Student: The target is D,D-heptose 1,7-bisphosphate phosphatase from Gemmatimonadota: MASPAVFLDRDGTVIEDTGYVHEPGKVKLLPGVAQAIKQLNESGFLAVTVSNQSGIALGLYTVADYTAVQRRLTELLEAHGAHLDGAYFCPHHPRFTGPCECRKPGLKLFRDAAAALDIDLPRSWWVGDRLTDVQPARALGGKAILVAAGEGNLDQGQARAMGAKVVADLTAAVAEIVRASVAP

The starting minibinder is: MRKFRMRSKKDGSDWTAKFYRDADNKPMVKVIDNNDGKKGDFSPEKFFKIFGSLFSDDTEIEEQ

Tutor: All structures and binding outcomes here are computational estimates, and none has been measured.

Student: Will glutamate in place of the binder's Asp58 let it engage the target more strongly?

Tutor: No, about as strongly, by prediction. Asp58 sits in a loop and forms a salt bridge with the target's Arg95. The longer glutamate keeps the charge but finds no lasting partner, while the binder's Ser53 gains a hydrogen bond to that arginine, which may compensate. The starting design remains the parent.

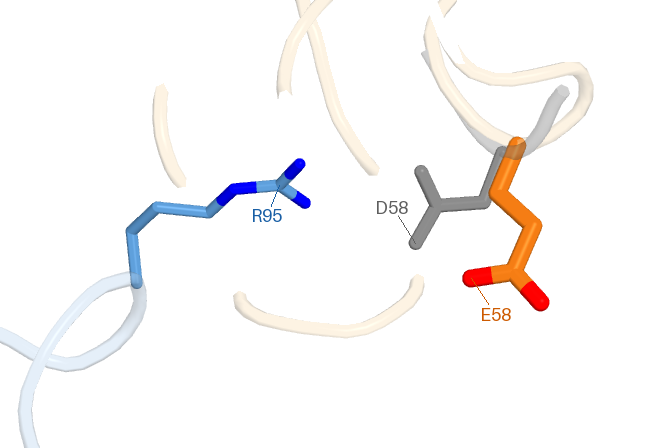
Glutamate in place of Asp58 near the target's Arg95, with the old side chain gray, the new one orange and the target blue. Throughout, dashed lines are the polar contacts of just the one model drawn; some don't hold up in repeat predictions, and the text doesn't count them.

Student: With serine in place of Gly40 and methionine in place of Ile50, is the variant a stronger binder than the parent?

Tutor: No, it is predicted to be far weaker. In the parent, Gly40 on the fourth strand grazes the target's Tyr20, and Ile50 on the helix rests against the target's Leu58, Leu60 and Phe96. The variant cannot be placed reliably. Methionine may fit that hydrophobic patch poorly, or serine may crowd the strand, but this trial cannot separate them.

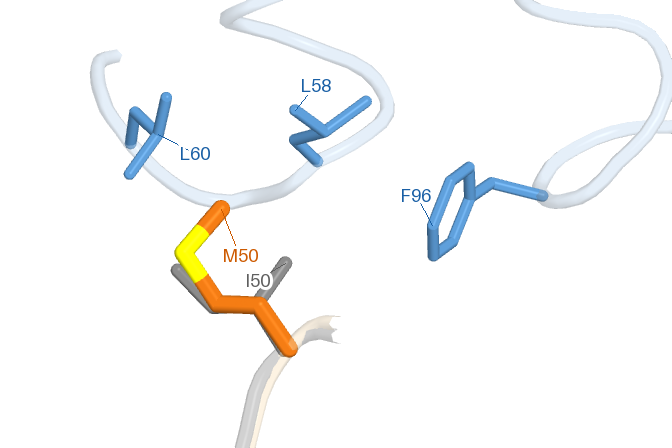
Methionine in place of Ile50, overlaid on the parent's pose, with the target's Leu58, Leu60 and Phe96.

Student: Suppose the binder has valine in place of Asp33. What happens to binding?

Tutor: It is expected to weaken greatly. Asp33, on the third strand, hydrogen-bonds to the target's His93 and forms a salt bridge with its Arg103. Valine's hydrocarbon side chain can do neither, and no convincing bound arrangement emerges, which suggests that this aspartate is an anchor.

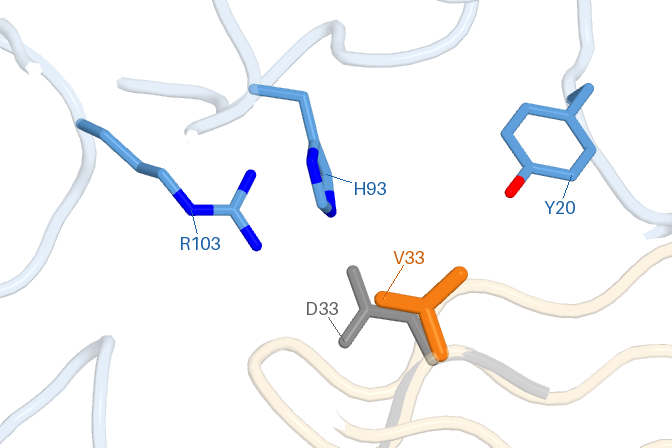
Valine in place of Asp33, overlaid on the parent's pose, with the target's Tyr20, His93 and Arg103.

Student: How do you rate tryptophan in place of Asp36 together with methionine in place of Phe42?

Tutor: Very harmful to predicted binding. The parent's loop residue Asp36 pairs with the target's Arg103 and makes a backbone hydrogen bond to its Arg130, while Phe42 on the fourth strand lies against the target's Tyr20 and Leu60. The variant sits differently, with neither new residue in steady contact. Losing the charge, the ring at position 42, or both could be responsible.

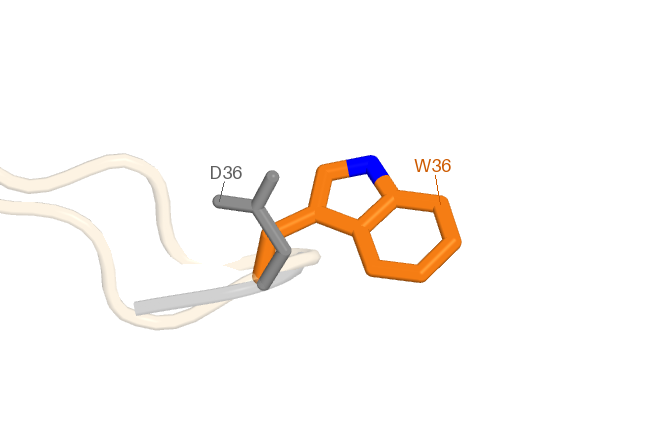
Tryptophan in place of Asp36, with the parent overlaid on the new pose and no target residue near enough to draw.

Student: What is the impact on binding strength of methionine in place of Asp36 and arginine in place of Lys38?

Tutor: Computed binding strength decreases sharply. Lys38, on the binder's fourth strand, forms a salt bridge with the target's Asp11 and leans on its Tyr20. Arginine keeps the charge but has a broader tip, and methionine cannot reproduce the salt bridge to the target's Arg103. Either could matter, and the variant's placement is too uncertain to say more.

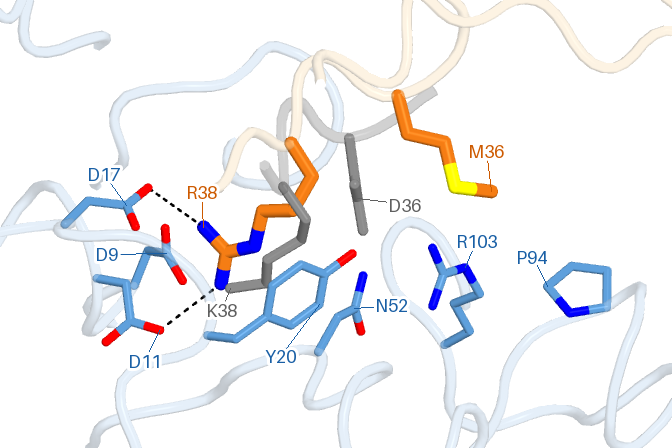
Arginine in place of Lys38 and methionine in place of Asp36, with target residues including Asp11, Tyr20 and Arg103.

Student: Is binding lost, preserved or gained with glutamate in place of Ser13 and methionine in place of Gly40?

Tutor: Predicted binding declines steeply. Ser13, on the second strand, only brushes the target's His93 and Arg95, as Gly40 does the target's Tyr20. With both enlarged, the binder has no dependable pose. These small residues may leave room for a close approach, though neither change is tested alone.

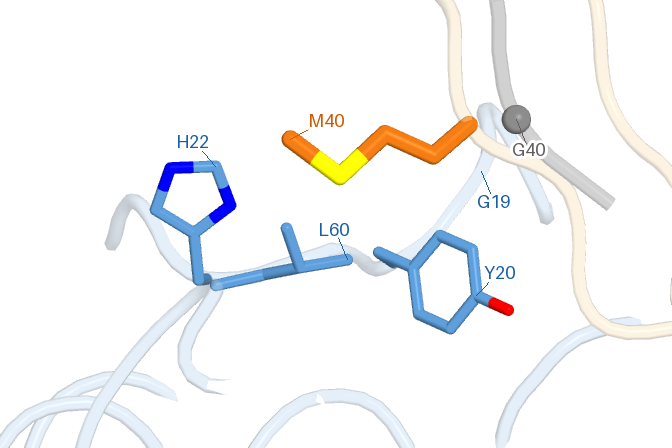
Methionine in place of Gly40, with the target's Gly19, Tyr20, His22 and Leu60.

Student: Will tyrosine in place of Trp15 and phenylalanine in place of Thr59 let the binder engage more strongly?

Tutor: No, much less strongly, according to the prediction. Trp15, on the second strand, lies against the target's His93 and Phe96, and the loop residue Thr59 just reaches the target's Arg95. The variant's contacts are unresolved. Tyrosine may cover too little of the surface that tryptophan spans, or phenylalanine may be too bulky for the loop.

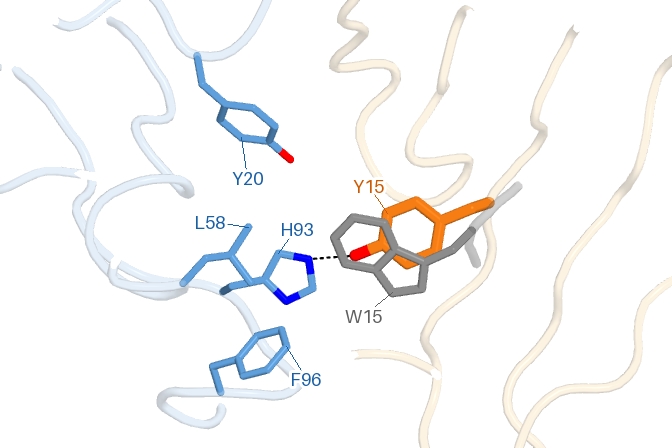
Tyrosine in place of Trp15, with the target's Tyr20, Leu58, His93 and Phe96.

Student: Is the variant with alanine in place of Asp58 a stronger binder than the parent?

Tutor: No, it is modelled as about equivalent, so the parent stays. Alanine gives up the salt bridge with the target's Arg95 and makes no stable contact of its own. Glutamate also loses that bridge without apparent cost, so it seems dispensable in this design.

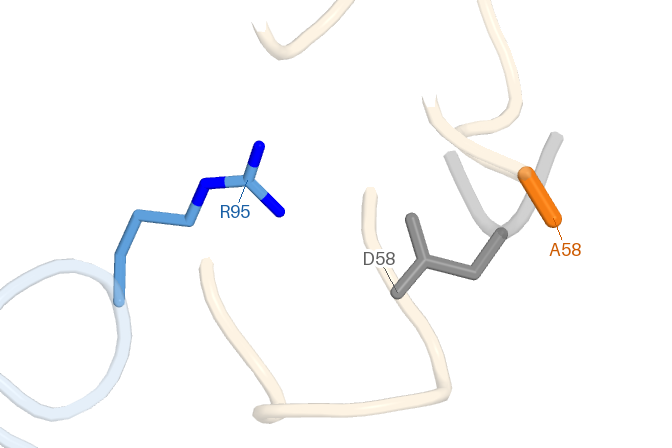
Alanine in place of Asp58, with the target's Arg95.

Student: Suppose we have phenylalanine in place of Met6 and valine in place of Thr59. What happens to binding?

Tutor: It is predicted to improve, and this variant becomes the parent. Position 6, on the first strand, has no persistent target contact before or after, and valine skims the target's Arg95 just as threonine does. The contacts do not explain the gain. Better packing within the binder is one possibility.

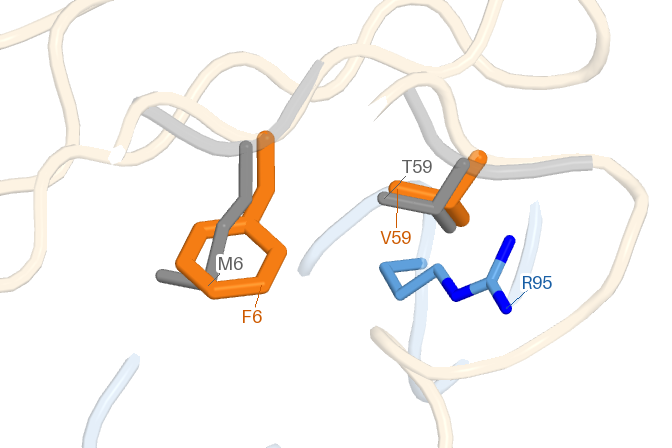
Valine in place of Thr59 and phenylalanine in place of Met6, with the target's Arg95.

Student: Rate proline in place of Lys39, combined with aspartate in place of Ser43.

Tutor: Most likely very harmful, the prediction says. Lys39, on the fourth strand, lightly touches the target's Gly19 and Tyr20, and proline settles against that glycine. Loop position 43 has no steady target contact either way. These contacts leave the drop unexplained, but proline lacks a backbone amide hydrogen and often distorts strands, and the added negative charge could also contribute.

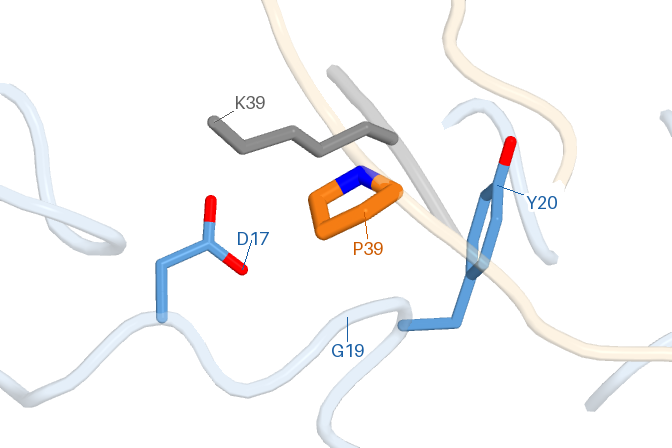
Proline in place of Lys39, with the target's Asp17, Gly19 and Tyr20.

Student: How does tryptophan in place of the binder's Asp11 affect binding strength?

Tutor: Modelled binding strength decreases greatly. This loop aspartate nestles against the target's Pro94 and Arg95 and forms a salt bridge with the arginine. With tryptophan, no trustworthy pose appears. The site probably suits a small acidic group better than a large neutral ring.

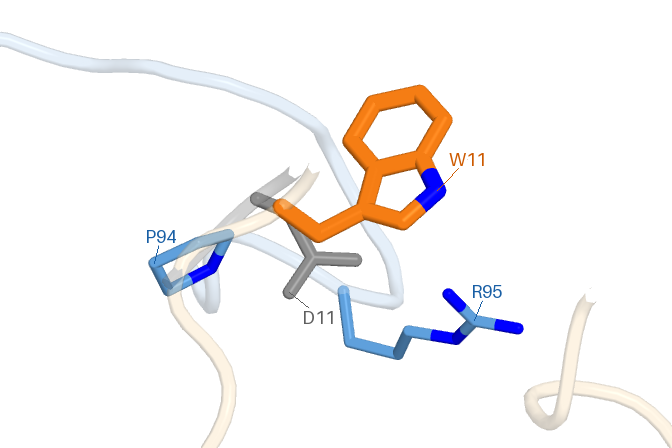
Tryptophan in place of the binder's Asp11, overlaid on the parent's pose, with the target's Pro94 and Arg95.

Student: With threonine in place of Asp36 and asparagine in place of Asp58, is binding gained, preserved or lost?

Tutor: It declines heavily in the prediction. The neutral replacements cannot form the parent's salt bridges to the target's Arg103 and Arg95, respectively, and the binder's position becomes uncertain. Since Asp58 is replaceable on its own in the starting design, losing Asp36 is the likelier cause.

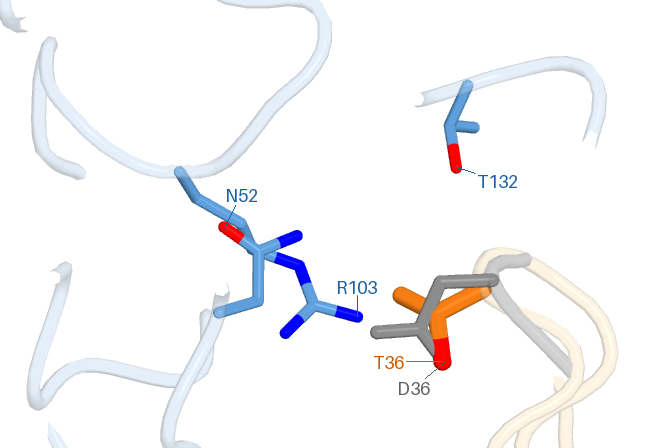
Threonine in place of Asp36, overlaid on the parent's pose, with the target's Asn52, Arg103 and Thr132.

Student: Will glutamate in place of Asn35 let the binder engage the target more strongly?

Tutor: Yes, more strongly as computed, and the change joins the parent. Asn35, in a loop, merely grazes the target's Arg103 and Thr132, whereas glutamate forms a salt bridge with that arginine. The binder's Asp36 trades its backbone hydrogen bond to the target's Arg130 for a hydrogen bond to the target's Asn52. The binder's Lys38 now rests on that asparagine too and hydrogen-bonds to its backbone. The added acid plausibly both complements the arginine and reseats the loop.

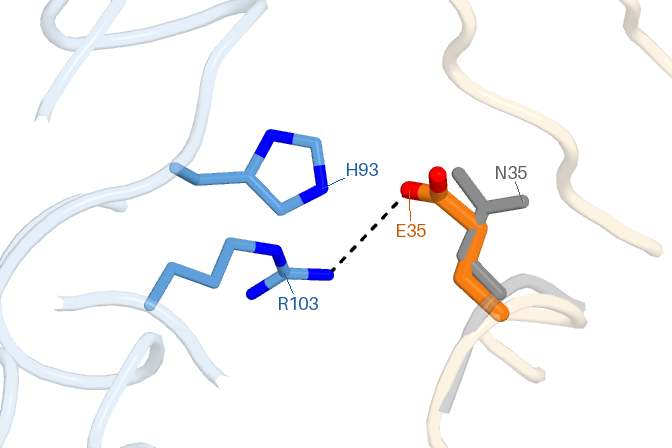
Glutamate in place of Asn35, with the target's His93 and Arg103.

Student: Does leucine in place of Gly40 give a stronger binder than the parent?

Tutor: No, a weaker one, by prediction. Leucine presses against the target's Tyr20 and Leu60, where glycine hardly reaches the tyrosine, and the binder's Lys38 gains a salt bridge with the target's Asp17. However, the binder's Asp36 and Lys38 lose their hydrogen bonds to the target's Asn52, and Asp36 loses its bridge to the target's Arg103. The extra bulk seems to displace polar contacts worth more than the new packing.

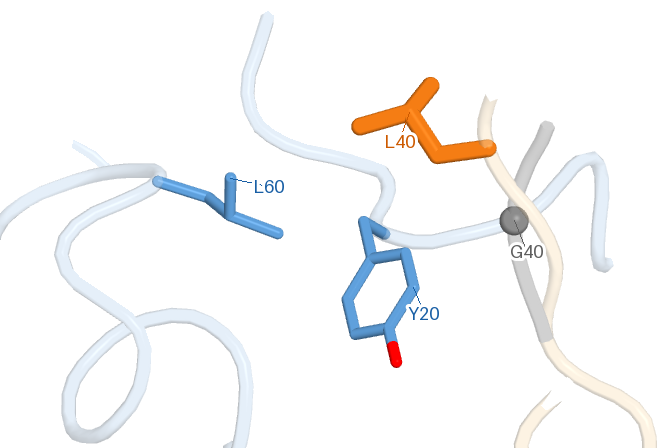
Leucine in place of Gly40, with the target's Tyr20 and Leu60.

Student: Suppose the binder carries glutamate in place of Lys39 and threonine in place of Asp58. How does binding respond?

Tutor: It is expected to weaken severely. Lys39 brushes the target's Asp17, Gly19 and Tyr20, but glutamate no longer reaches that aspartate, perhaps through charge repulsion. Threonine drops the bridge to the target's Arg95, which the binder's Asp57 takes over. The binder's Lys38 and Ile50 gain contacts with the target's Asp17 and Phe96, respectively, yet the hydrogen bonds to the target's Asn52 and the packing on its Pro94 disappear. Given the earlier tolerance at position 58, glutamate is the stronger suspect.

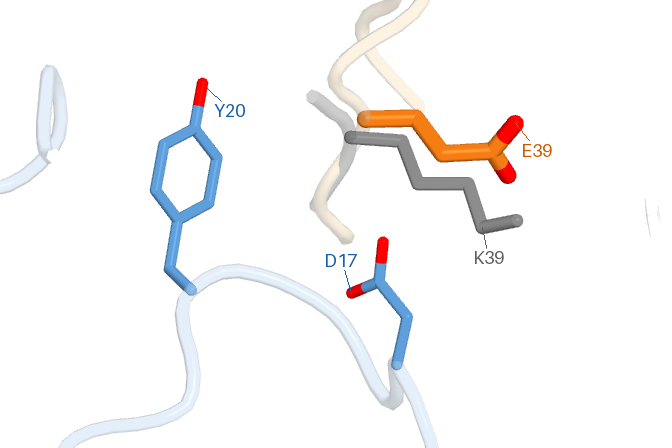
Glutamate in place of Lys39, with the target's Asp17 and Tyr20.

Student: How do you rate histidine in place of Lys39 with threonine in place of Asp41?

Tutor: Beneficial to predicted binding, and both changes pass into the parent. Where lysine makes only glancing contact, histidine hydrogen-bonds to the target's Asp17, fits against that residue and the target's Gly19, and makes a backbone-to-backbone hydrogen bond with its Tyr20. A compact polar ring appears to suit this target loop. Position 41, on the same binder strand, has no regular target contact before or after, but threonine favors strands and may share the credit.

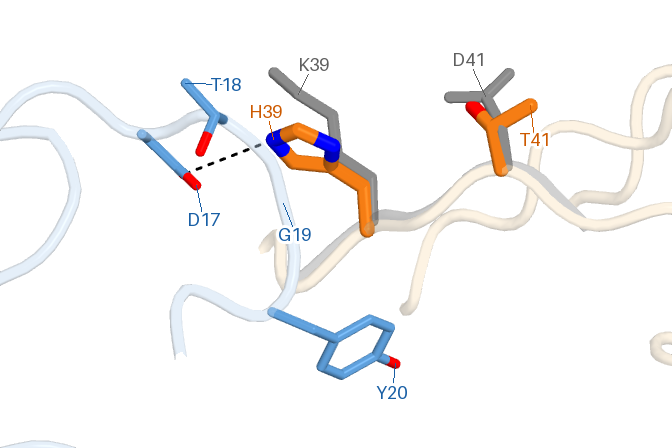
Histidine in place of Lys39 and threonine in place of Asp41, with the target's Asp17, Thr18, Gly19 and Tyr20.

Student: What does tyrosine in place of Asn34 do to binding strength?

Tutor: Predicted strength decreases sharply. Asn34, in a loop, just touches the target's Arg130, and tyrosine finds no lasting contact. The binder's Ser53 gains packing against the target's Arg95, but the binder's Asp36 loses its hydrogen bond to the target's Asn52. Such modest shifts hardly explain so large a drop, though asparagine may help shape the acidic loop.

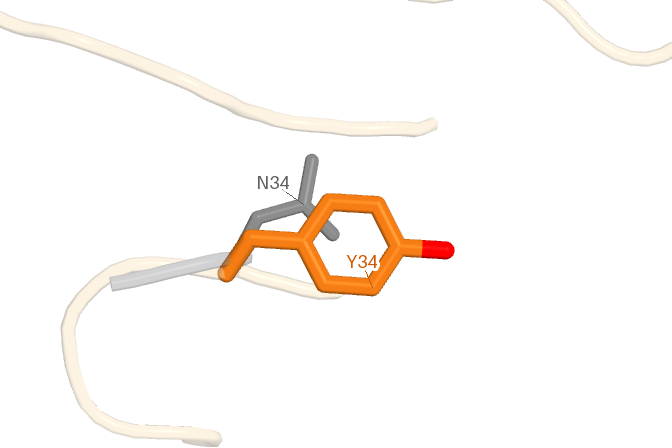
Tyrosine in place of Asn34, with no target residue near enough to draw.

Student: Which design comes out best overall?

Tutor: The current parent, which carries Phe6, Glu35, His39, Thr41 and Val59. It has a confidently modelled interface and is predicted to bind far better than the start: MRKFRFRSKKDGSDWTAKFYRDADNKPMVKVIDNEDGKHGTFSPEKFFKIFGSLFSDDVEIEEQ

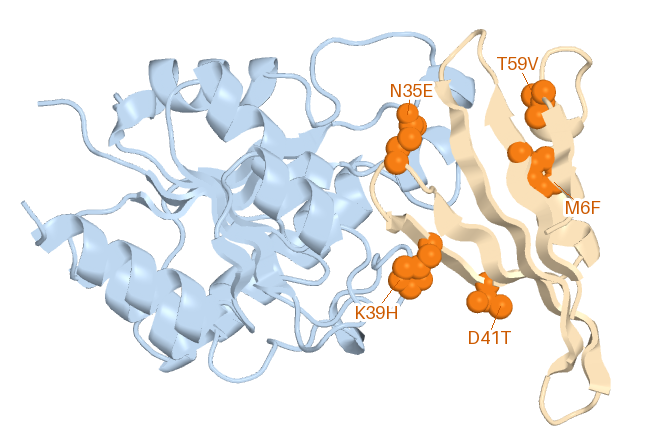
The final complex, with the target pale blue, the binder pale orange and side chains that differ from the start as orange spheres.

Student: What does this target want from a binder?

Tutor: The predictions favor acids facing its arginines: the binder's Asp33, Glu35 and Asp36 around the target's Arg103, and the binder's Asp11 at the target's Arg95, where the acid at binder position 58 appears optional. Along the binder's fourth strand, they favor a positive Lys38 reaching the target's Asp11 and Asn52, a hydrogen-bonding His39 beside the target's Asp17, and a tiny Gly40. The binder's Trp15, Phe42, Ile50 and Phe51 supply hydrophobic cover for the target's Tyr20, Leu58, Leu60, His93 and Phe96.

They disfavor removing the acids at binder positions 11, 33 and 36, adding bulk at 34 or 40, and putting proline or glutamate at 39, although the evidence at 36 and 39 comes from paired changes. New packing appears to be a poor trade when it disturbs the polar network around the target's Asn52 and Arg103.